Q: The target is a fimbrial protein from Enterobacterales, or possibly one domain of it.

Target sequence: MYRHKKYLLAYSLLLTLGVNYSANAASSTSVEITGRVVAATCEINSQGLTGNKIDLGAWGPTSFVDAHTKVGTKSFSIGLSNCTGGTEKGKSYYIDVNGNPMAGHPELFADLGTETVGIELEHNQLPVKNGDAIQLSASDPVKASGQAIVFNASMVSPIASGNVHPSAQDVQATIVFNADYK

Starting minibinder: MKTYYLKEQESELKTKSGKTVKMIDYPLFDEDGEEVNSDYYFPDANINWSDIDFESAKLKKEREVKEIKR

Modelled complex:
Amino acid sequence: MYRHKKYLLAYSLLLTLGVNYSANAASSTSVEITGRVVAATCEINSQGLTGNKIDLGAWGPTSFVDAHTKVGTKSFSIGLSNCTGGTEKGKSYYIDVNGNPMAGHPELFADLGTETVGIELEHNQLPVKNGDAIQLSASDPVKASGQAIVFNASMVSPIASGNVHPSAQDVQATIVFNADYK
Amino acid sequence: MKTYYLKEQESELKTKSGKTVKMIDYPLFDEDGEEVNSDYYFPDANINWSDIDFESAKLKKEREVKEIKR
């Protein structure tokens, strides 16, 4: 009960906090979500995004304490519905994750090429990087329909260390999620 | 090596049209009680996601499933 309400209420509270972002914009982050269905047909859905975007907020440089510090973490989900087909033995549904890897840090996403802050995407507390595919838990194609994967997106600065912090900058990552049957 | 506790939760959500939909998740908790995974599914695989009021979720059932070490 509380955990579902925590995530669902956190989306509601984060939407409310969106008003605070208009007061002092130091940085912002967005995500674009698209879907494509091939041999097996599903609808791809999202929850926790506003206009296909998620804003991780504005944070000061000192929030980036070290190279592993996650800043502005927010959750969103990608799910499948109305799946048809996909009955081949040995195949499963996946969510393919693609975006622009940060220069010098392929585990992070960054669009602009000049950032010292990137986007870390996680599922099940494990990093999700460009080119990864997340298998849905059902080996039965019918059970893949209705399933949703929850991601956490955070800002991370690989240059942060001790008294070293990133300068003011925009942070942008465009990440595409595709339903795939393979 | 850390220990995690897997649970199963069933919630009811309202649609914007006023219908009730069931949602199931398998939350994973660490030793401090922090939730570390919350992937979920709808048993009705053909639901209209845009019609779901996710803020309406009400927990109906919960049970412990197992301990996991990783």
């Amino acid at each position: 009960m509380y955990r579902h309400k925590k995530y669902l209420l956190a989306y509601s509270l984060l939407l409310t906090l969106g008003v605070n972002y208009s007061a002092n914009a130091a940085s912002s982050t967005s995500v674009e979500i698209t879907g494509r269905v091939v041999a097996a047909t599903c609808e791809i859905n999202s929850q926790g995004l506003t206009g296909n975007k998620i804003d991780l907020g504005a944070w000061g440089p000192t929030s980036f304490v070290d190279a592993h510090t996650k800043v502005g973490t927010k959750s969103f989900s990608i799910g499948l519905s109305n799946c048809t087909g996909g009955t081949e033995k040995g195949k499963s549904y996946y969510i393919d994750v693609n975006g622009n890897p940060m220069a010098g840090h392929p585990e992070l996403f960054a669009d602009l090429g000049t950032e010292t802050v990137g986007i870390e995407l996680e599922h099940n507390q494990l990093p999700v990087k460009n080119g990864d595919a997340i298998q849905l838990s059902a080996s039965d194609p019918v059970k893949a329909s209705g399933q949703a994967i929850v991601f956490n997106a955070s800002m991370v600065s690989p240059i942060a260390s001790g008294n070293v912090h990133p300068s003011a900058q925009d942070v942008q990552a465009t990440i595409v999620f595709n339903a795939d049957y393979k | 090596m850390k220990t995690y506790y897997l649970k199963e939760q069933e919630s009811e959500l309202k649609t914007k049209s006023g219908k009730t939909v069931k949602m199931i998740d398998y939350p994973l908790f660490d030793e401090d009680g922090e939730e570390v995974n919350s992937d979920y599914y709808f048993p009705d695989a053909n639901i209209n996601w845009s019609d779901i009021d996710f803020e309406s979720a009400k927990l109906k059932k919960e049970r412990e499933v197992k301990e996991i070490k990783r």

A: None of these binders has been made or tested; all structures and binding effects are predictions.

Q: Classify the predicted effect of D39E on binding as increased, decreased or unchanged.

A: Decreased, by a large margin. The binder's loop residue Asp39 hydrogen-bonds to the target's His123 and the backbone of its Val150, and rests against His123 and Ile149. With glutamate, the binder cannot be placed reliably. The charge is the same, so the extra methylene probably spoils a fit that depends on reach.

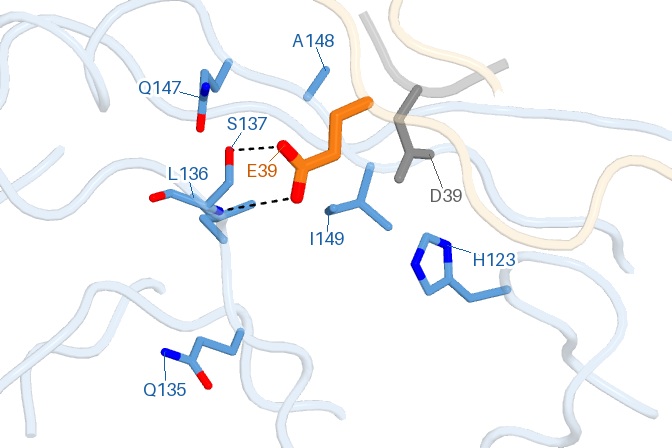
D39E near the target's His123 and Ile149, with the old side chain gray, the new one orange and target residues blue. The close-ups each come from a single predicted structure, whose polar contacts are dashed; the discussion ignores those that don't recur across predictions.

Q: Evaluate the effect of W49F on modelled affinity.

A: Modelled affinity decreases. The binder's Trp49, in a loop, lies against the target's strand residues Asn45, Gly79 and Ala148. Phenylalanine keeps those contacts and adds Gly146, while binder Asn37 loses touch with target Asn124. Glycine and alanine leave a shallow surface that the broader indole may cover better.

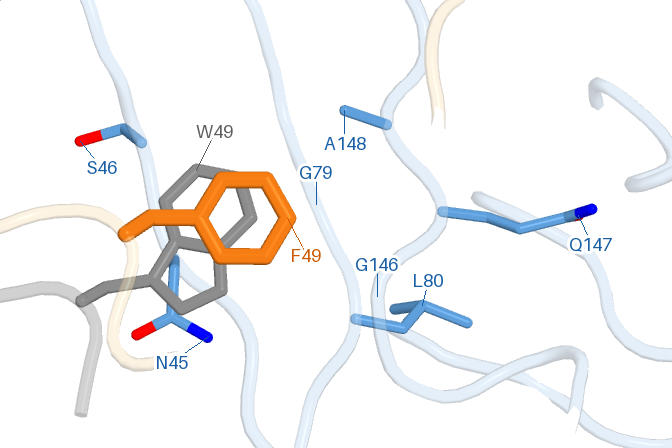
W49F with the target's Asn45, Gly79, Gly146 and Ala148.

Q: Is P27S expected to bind more strongly than the parent sequence?

A: No, predicted binding weakens. Neither proline nor serine at this binder loop position makes a lasting contact with the target, so the interface offers no explanation. Proline's ring may help hold the loop in shape.

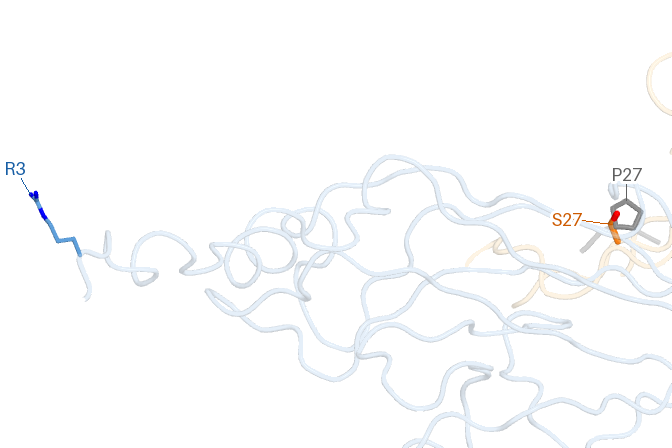
P27S with the target's Arg3.

Q: Is computed binding increased, decreased or unchanged by A45G?

A: Increased. The binder's loop residue Ala45 rests against the target's Ser145. Glycine instead uses its backbone to hydrogen-bond to Ser145 and to the backbone of the target's Asn82. Removing the methyl group probably lets the loop bend or approach closely enough to form these bonds. This candidate becomes the parent sequence.

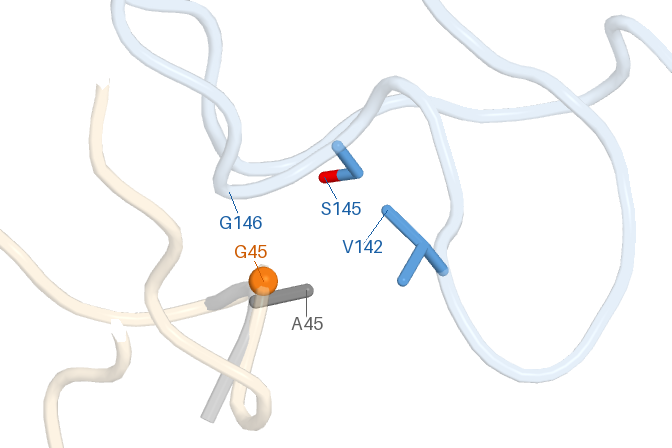
A45G with the target's Val142, Ser145 and Gly146.

Q: What does Y41P do to predicted affinity?

A: It falls sharply. In the parent sequence, the binder's Tyr41 lies across the target's Val142, Gly146 and Gln147; with proline, no dependable bound arrangement emerges. Its neighbors in the binder loop, Tyr40 and Phe42, pair their backbones with a target strand, so proline may distort that pairing as well as remove the aromatic surface.

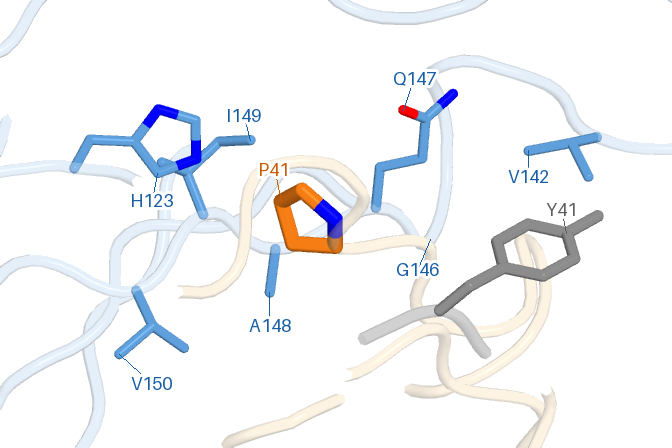
Y41P, with the variant laid onto the parent's pose, near the target's Val142, Gly146 and Gln147.

Q: Does F42H bring about stronger modelled binding than the parent sequence?

A: No, modelled binding is far weaker, and the binder's position becomes uncertain. Its Phe42 makes a backbone-to-backbone hydrogen bond with the target's Gly146. Histidine could in principle do the same, so that contact doesn't explain the loss. The nonpolar phenyl ring may support the loop from within the binder.

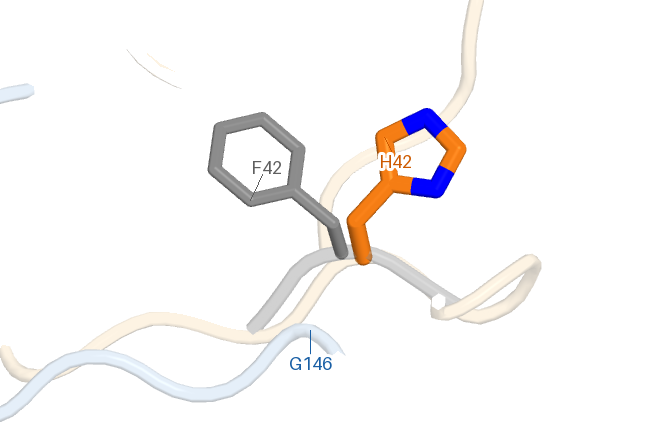
F42H with the target's Gly146.

Q: How would you classify the predicted effect of N46F on binding?

A: Greatly decreased. The binder's loop residue Asn46 sits against the target's Asn82. Phenylalanine instead meets the target's Asn45, Gln47, Gly79 and Gly146, and the binder moves, picking up contacts with target Lys6 and Val150. However, binder Gly45 loses its bond to Asn82, and binder Trp49 leaves Asn45 and Gly79. The new ring appears to compete for the tryptophan's site.

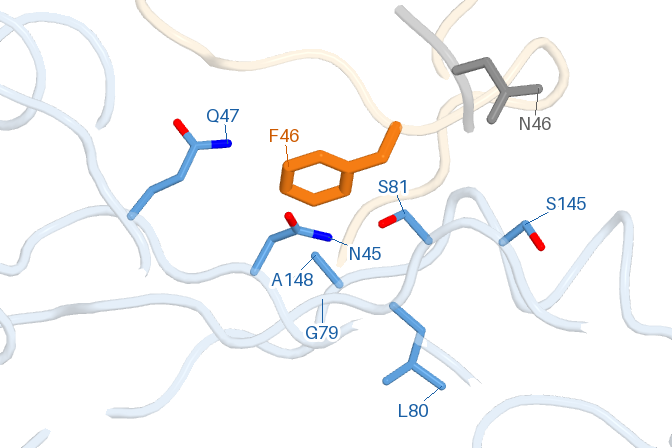
N46F, with the old binder laid onto the new pose, near the target's Asn45, Gln47 and Gly79.

Q: Evaluate Y40F for its effect on computed affinity.

A: Computed affinity decreases. The binder's Tyr40 hydrogen-bonds to the target's Ser77, lies against Ser77, Ala148 and Val150, and pairs its backbone with Ala148. Phenylalanine keeps all of this except the bond to Ser77, and binder Trp49 gains contact with target Gln47. That points to the missing hydroxyl as the cost.

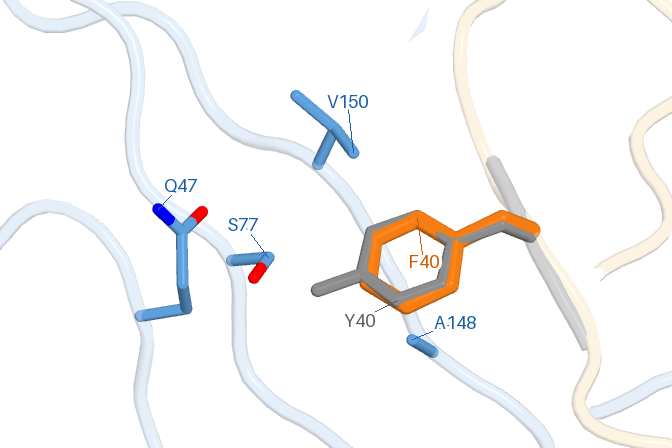
Y40F with the target's Ser77, Ala148 and Val150.

Q: Is F54H predicted to strengthen binding over the parent sequence?

A: No, predicted binding weakens greatly. The binder's Phe54, in a loop, leans on the target's Gln47, and histidine does too. Elsewhere, binder Trp49 gains contact with target Gly146, but binder Gly45 loses its backbone bond to target Asn82. A smaller, more polar ring may brace this part of the binder less well.

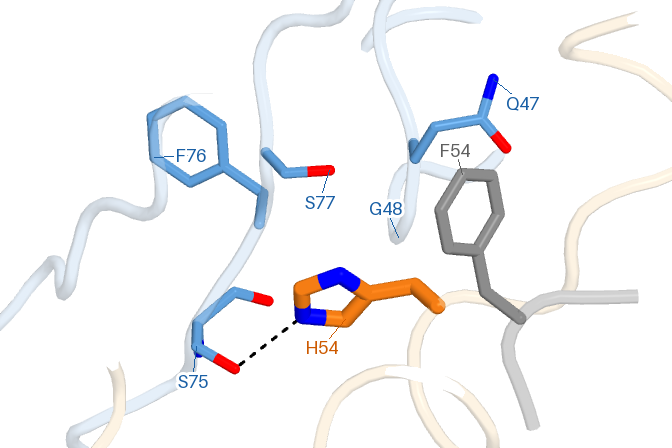
F54H, with the old binder laid onto the new pose, near the target's Gln47, Gly48 and Ser77.

Q: Does L28F leave modelled binding increased, decreased or unchanged?

A: Decreased. The binder's loop residue Leu28 only grazes the target's Asn124, and phenylalanine makes no consistent target contact. Binder Asn37 also loses its hydrogen bond and close contact with Asn124, although binder Trp49 gains target Gln47. The bulkier ring may disturb how Asn37 meets that target loop.

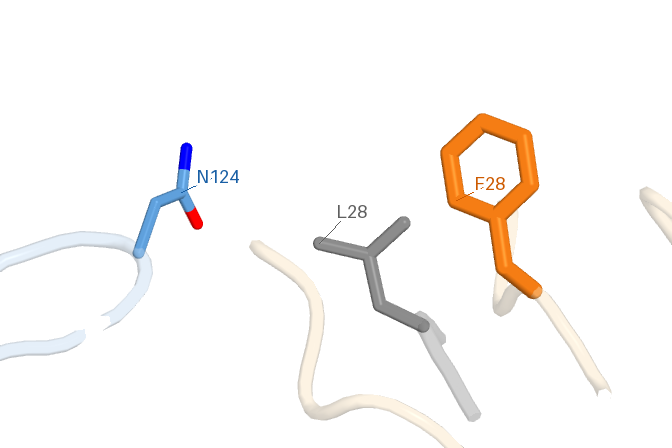
L28F with the target's Asn124.

Q: How is Y40R expected to affect affinity?

A: Expected affinity drops steeply. The binder's Tyr40 covers the target's Ala148 and Val150 while bonding to Ser77; with arginine, the binder has no trustworthy placement. Arginine can donate hydrogen bonds, but it is flexible and charged. Together with the milder loss from phenylalanine, this suggests that the ring provides the fit and the hydroxyl adds to it.

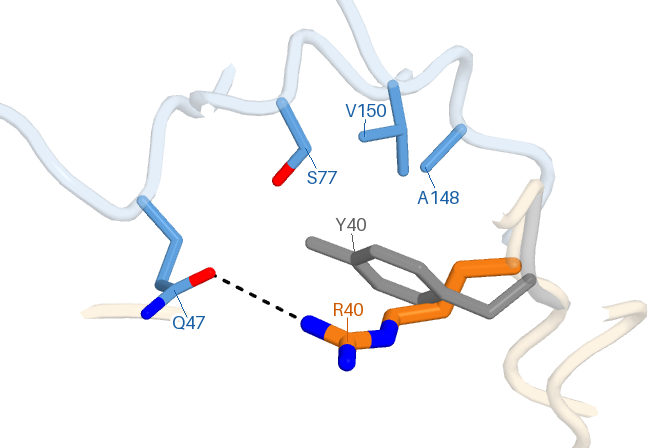
Y40R with the target's Ser77, Ala148 and Val150.

Q: Does E35D give stronger computed binding than the parent sequence?

A: No, computed binding is much weaker. Neither glutamate nor aspartate at this binder loop position stays in touch with the target. Yet the binder settles differently, and its Gly45 loses the bond to target Asn82. The contacts don't reveal why shortening this side chain has such a distant effect.

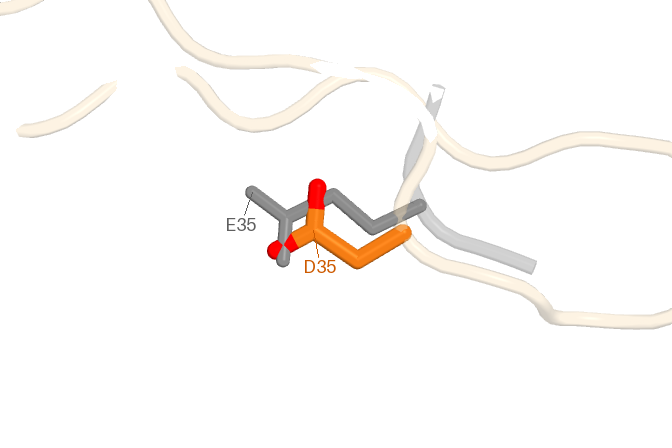
E35D, with the old binder laid onto the new pose and no target residue near enough to draw.

Q: Classify the predicted effect of S38R on binding.

A: Essentially unchanged. The binder's loop residue Ser38 just brushes the target's Val150, and so does arginine. The position seems to have room for a long, charged side chain without offering it a useful partner. The parent sequence keeps serine.

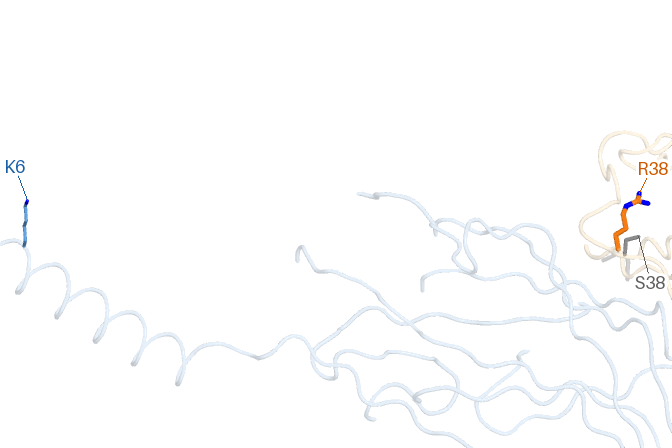
S38R with the target's Lys6.

Q: Evaluate the effect of F54I on modelled affinity.

A: Modelled affinity decreases greatly. Isoleucine fails to hold the contact that the binder's Phe54 makes with the target's Gln47. The binder repositions: its Trp49 now touches Gln47 and bonds to it through the backbone, while its Gly45 lets go of target Asn82. Hydrophobicity alone seems insufficient, just as histidine's ring was.

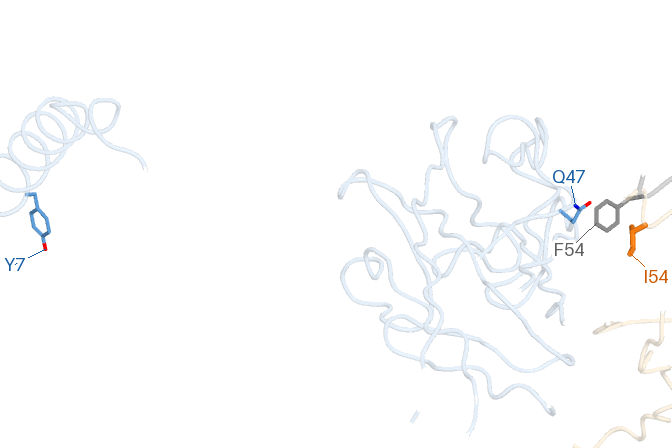
F54I with the target's Tyr7 and Gln47.

Q: Is D39L expected to bind more strongly than the parent sequence?

A: No, predicted binding is far weaker, with no credible docked arrangement. Leucine branches like aspartate but cannot make the side-chain hydrogen bonds available to the binder's Asp39, whose target partners are His123 and the Val150 backbone. Since glutamate also fares badly, the site appears to need both polarity and short reach.

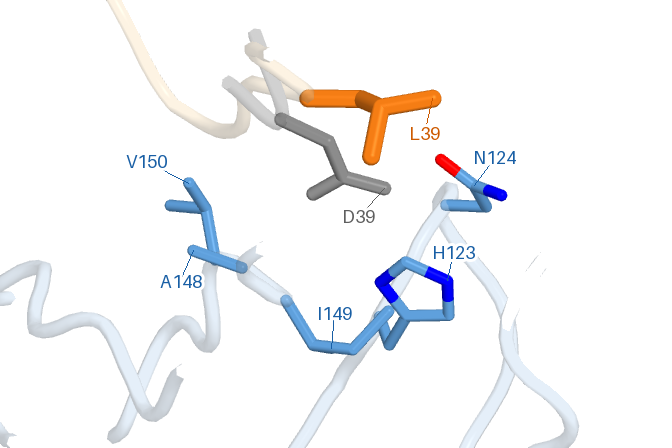
D39L with the target's His123, Ile149 and Val150.

Q: Is computed binding increased, decreased or unchanged with F54A?

A: Decreased, and severely. Alanine loses the contact between the binder's Phe54 and the target's Gln47. Binder Trp49 picks up Gln47, but binder Gly45 again loses target Asn82. Histidine, isoleucine and alanine all break that bond, suggesting that a large, nonpolar ring here helps position the preceding loop.

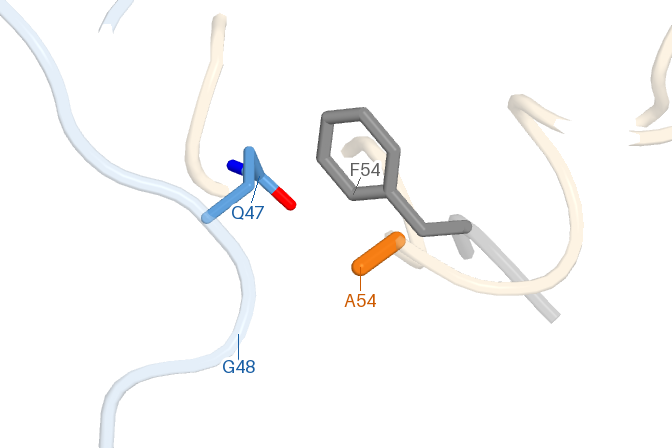
F54A, with the old binder laid onto the new pose, near the target's Gln47 and Gly48.

Q: What effect does Q9Y have on predicted affinity?

A: A large decrease. Gln9, in the binder's first strand, has no regular target partner, whereas tyrosine reaches the target's Arg3. Binder Asn46 gains a hydrogen bond to target Ser145, and binder Trp49 touches target Leu80 and bonds to its backbone. But the bond from binder Gly45 to target Asn82 disappears, and the new contacts apparently fail to compensate.

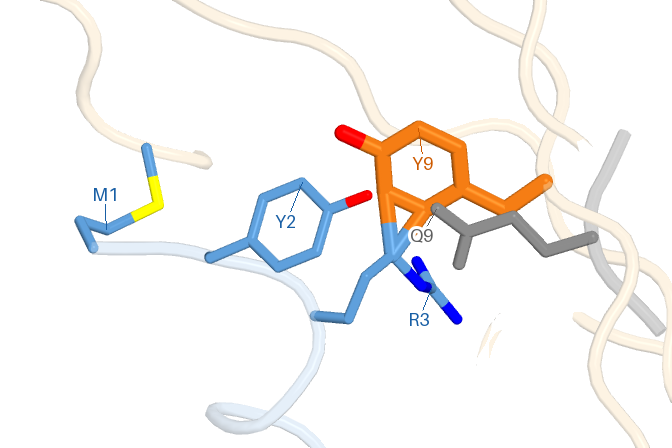
Q9Y with the target's Met1, Tyr2 and Arg3.

Q: Does S11A bring about stronger modelled binding than the parent sequence?

A: Yes, modelled binding is stronger. Neither serine nor alanine at this position in the binder's first strand maintains contact with the target. Elsewhere, binder Tyr41 gains a hydrogen bond to the backbone of the target's Lys143. The benefit is presumably indirect, though the contacts don't show how it arises. The change is carried forward.

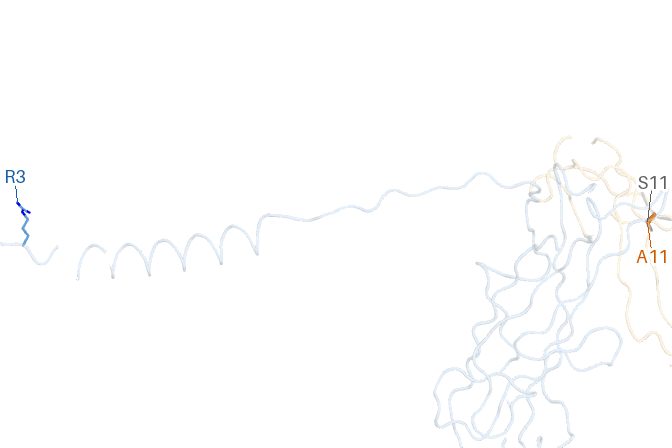
S11A with the target's Arg3.

Q: Which candidate is best overall?

A: The one carrying A45G and S11A. It is predicted to bind far better than the starting design, with a confidently modelled interface.

Final sequence: MKTYYLKEQEAELKTKSGKTVKMIDYPLFDEDGEEVNSDYYFPDGNINWSDIDFESAKLKKEREVKEIKR

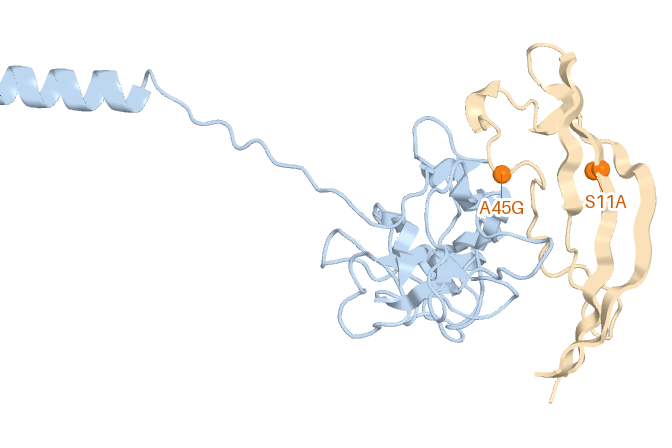
The whole final complex, with the target pale blue, the binder pale orange and the side chains that differ from the start as orange spheres.

Q: What does this target want from a binder?

A: The predictions favor a binder loop running along the target's strand from Gly146 to Val150, with backbone bonds from binder Tyr40 and Phe42. Within that loop, they favor a short carboxylate at 39 for the target's His123, a hydroxyl-bearing ring at 40 for its Ser77, tyrosine over proline at 41, and phenylalanine over histidine at 42.

Further along the binder, they favor glycine at 45 for backbone bonds to the target's Asn82 and Ser145, asparagine over a bulky ring at 46, broad tryptophan at 49 against the target's Gly79 and Ala148, and phenylalanine at 54 against its Gln47. Binder Leu28, Asn37 and Arg70 meet the target's Asn124, though of these only Leu28 is probed. Away from the contacts, alanine is preferred to serine at binder position 11, while position 38 tolerates arginine.

The predictions disfavor altering the reach or polarity of binder Asp39, replacing these aromatic residues, or adding rings at binder positions 9, 28 or 46. Even Pro27 and Glu35, which make no lasting target contact, are best kept. Above all, new contacts are a poor trade for the bond between binder Gly45 and target Asn82: every candidate seen to lose it is predicted to bind much more weakly.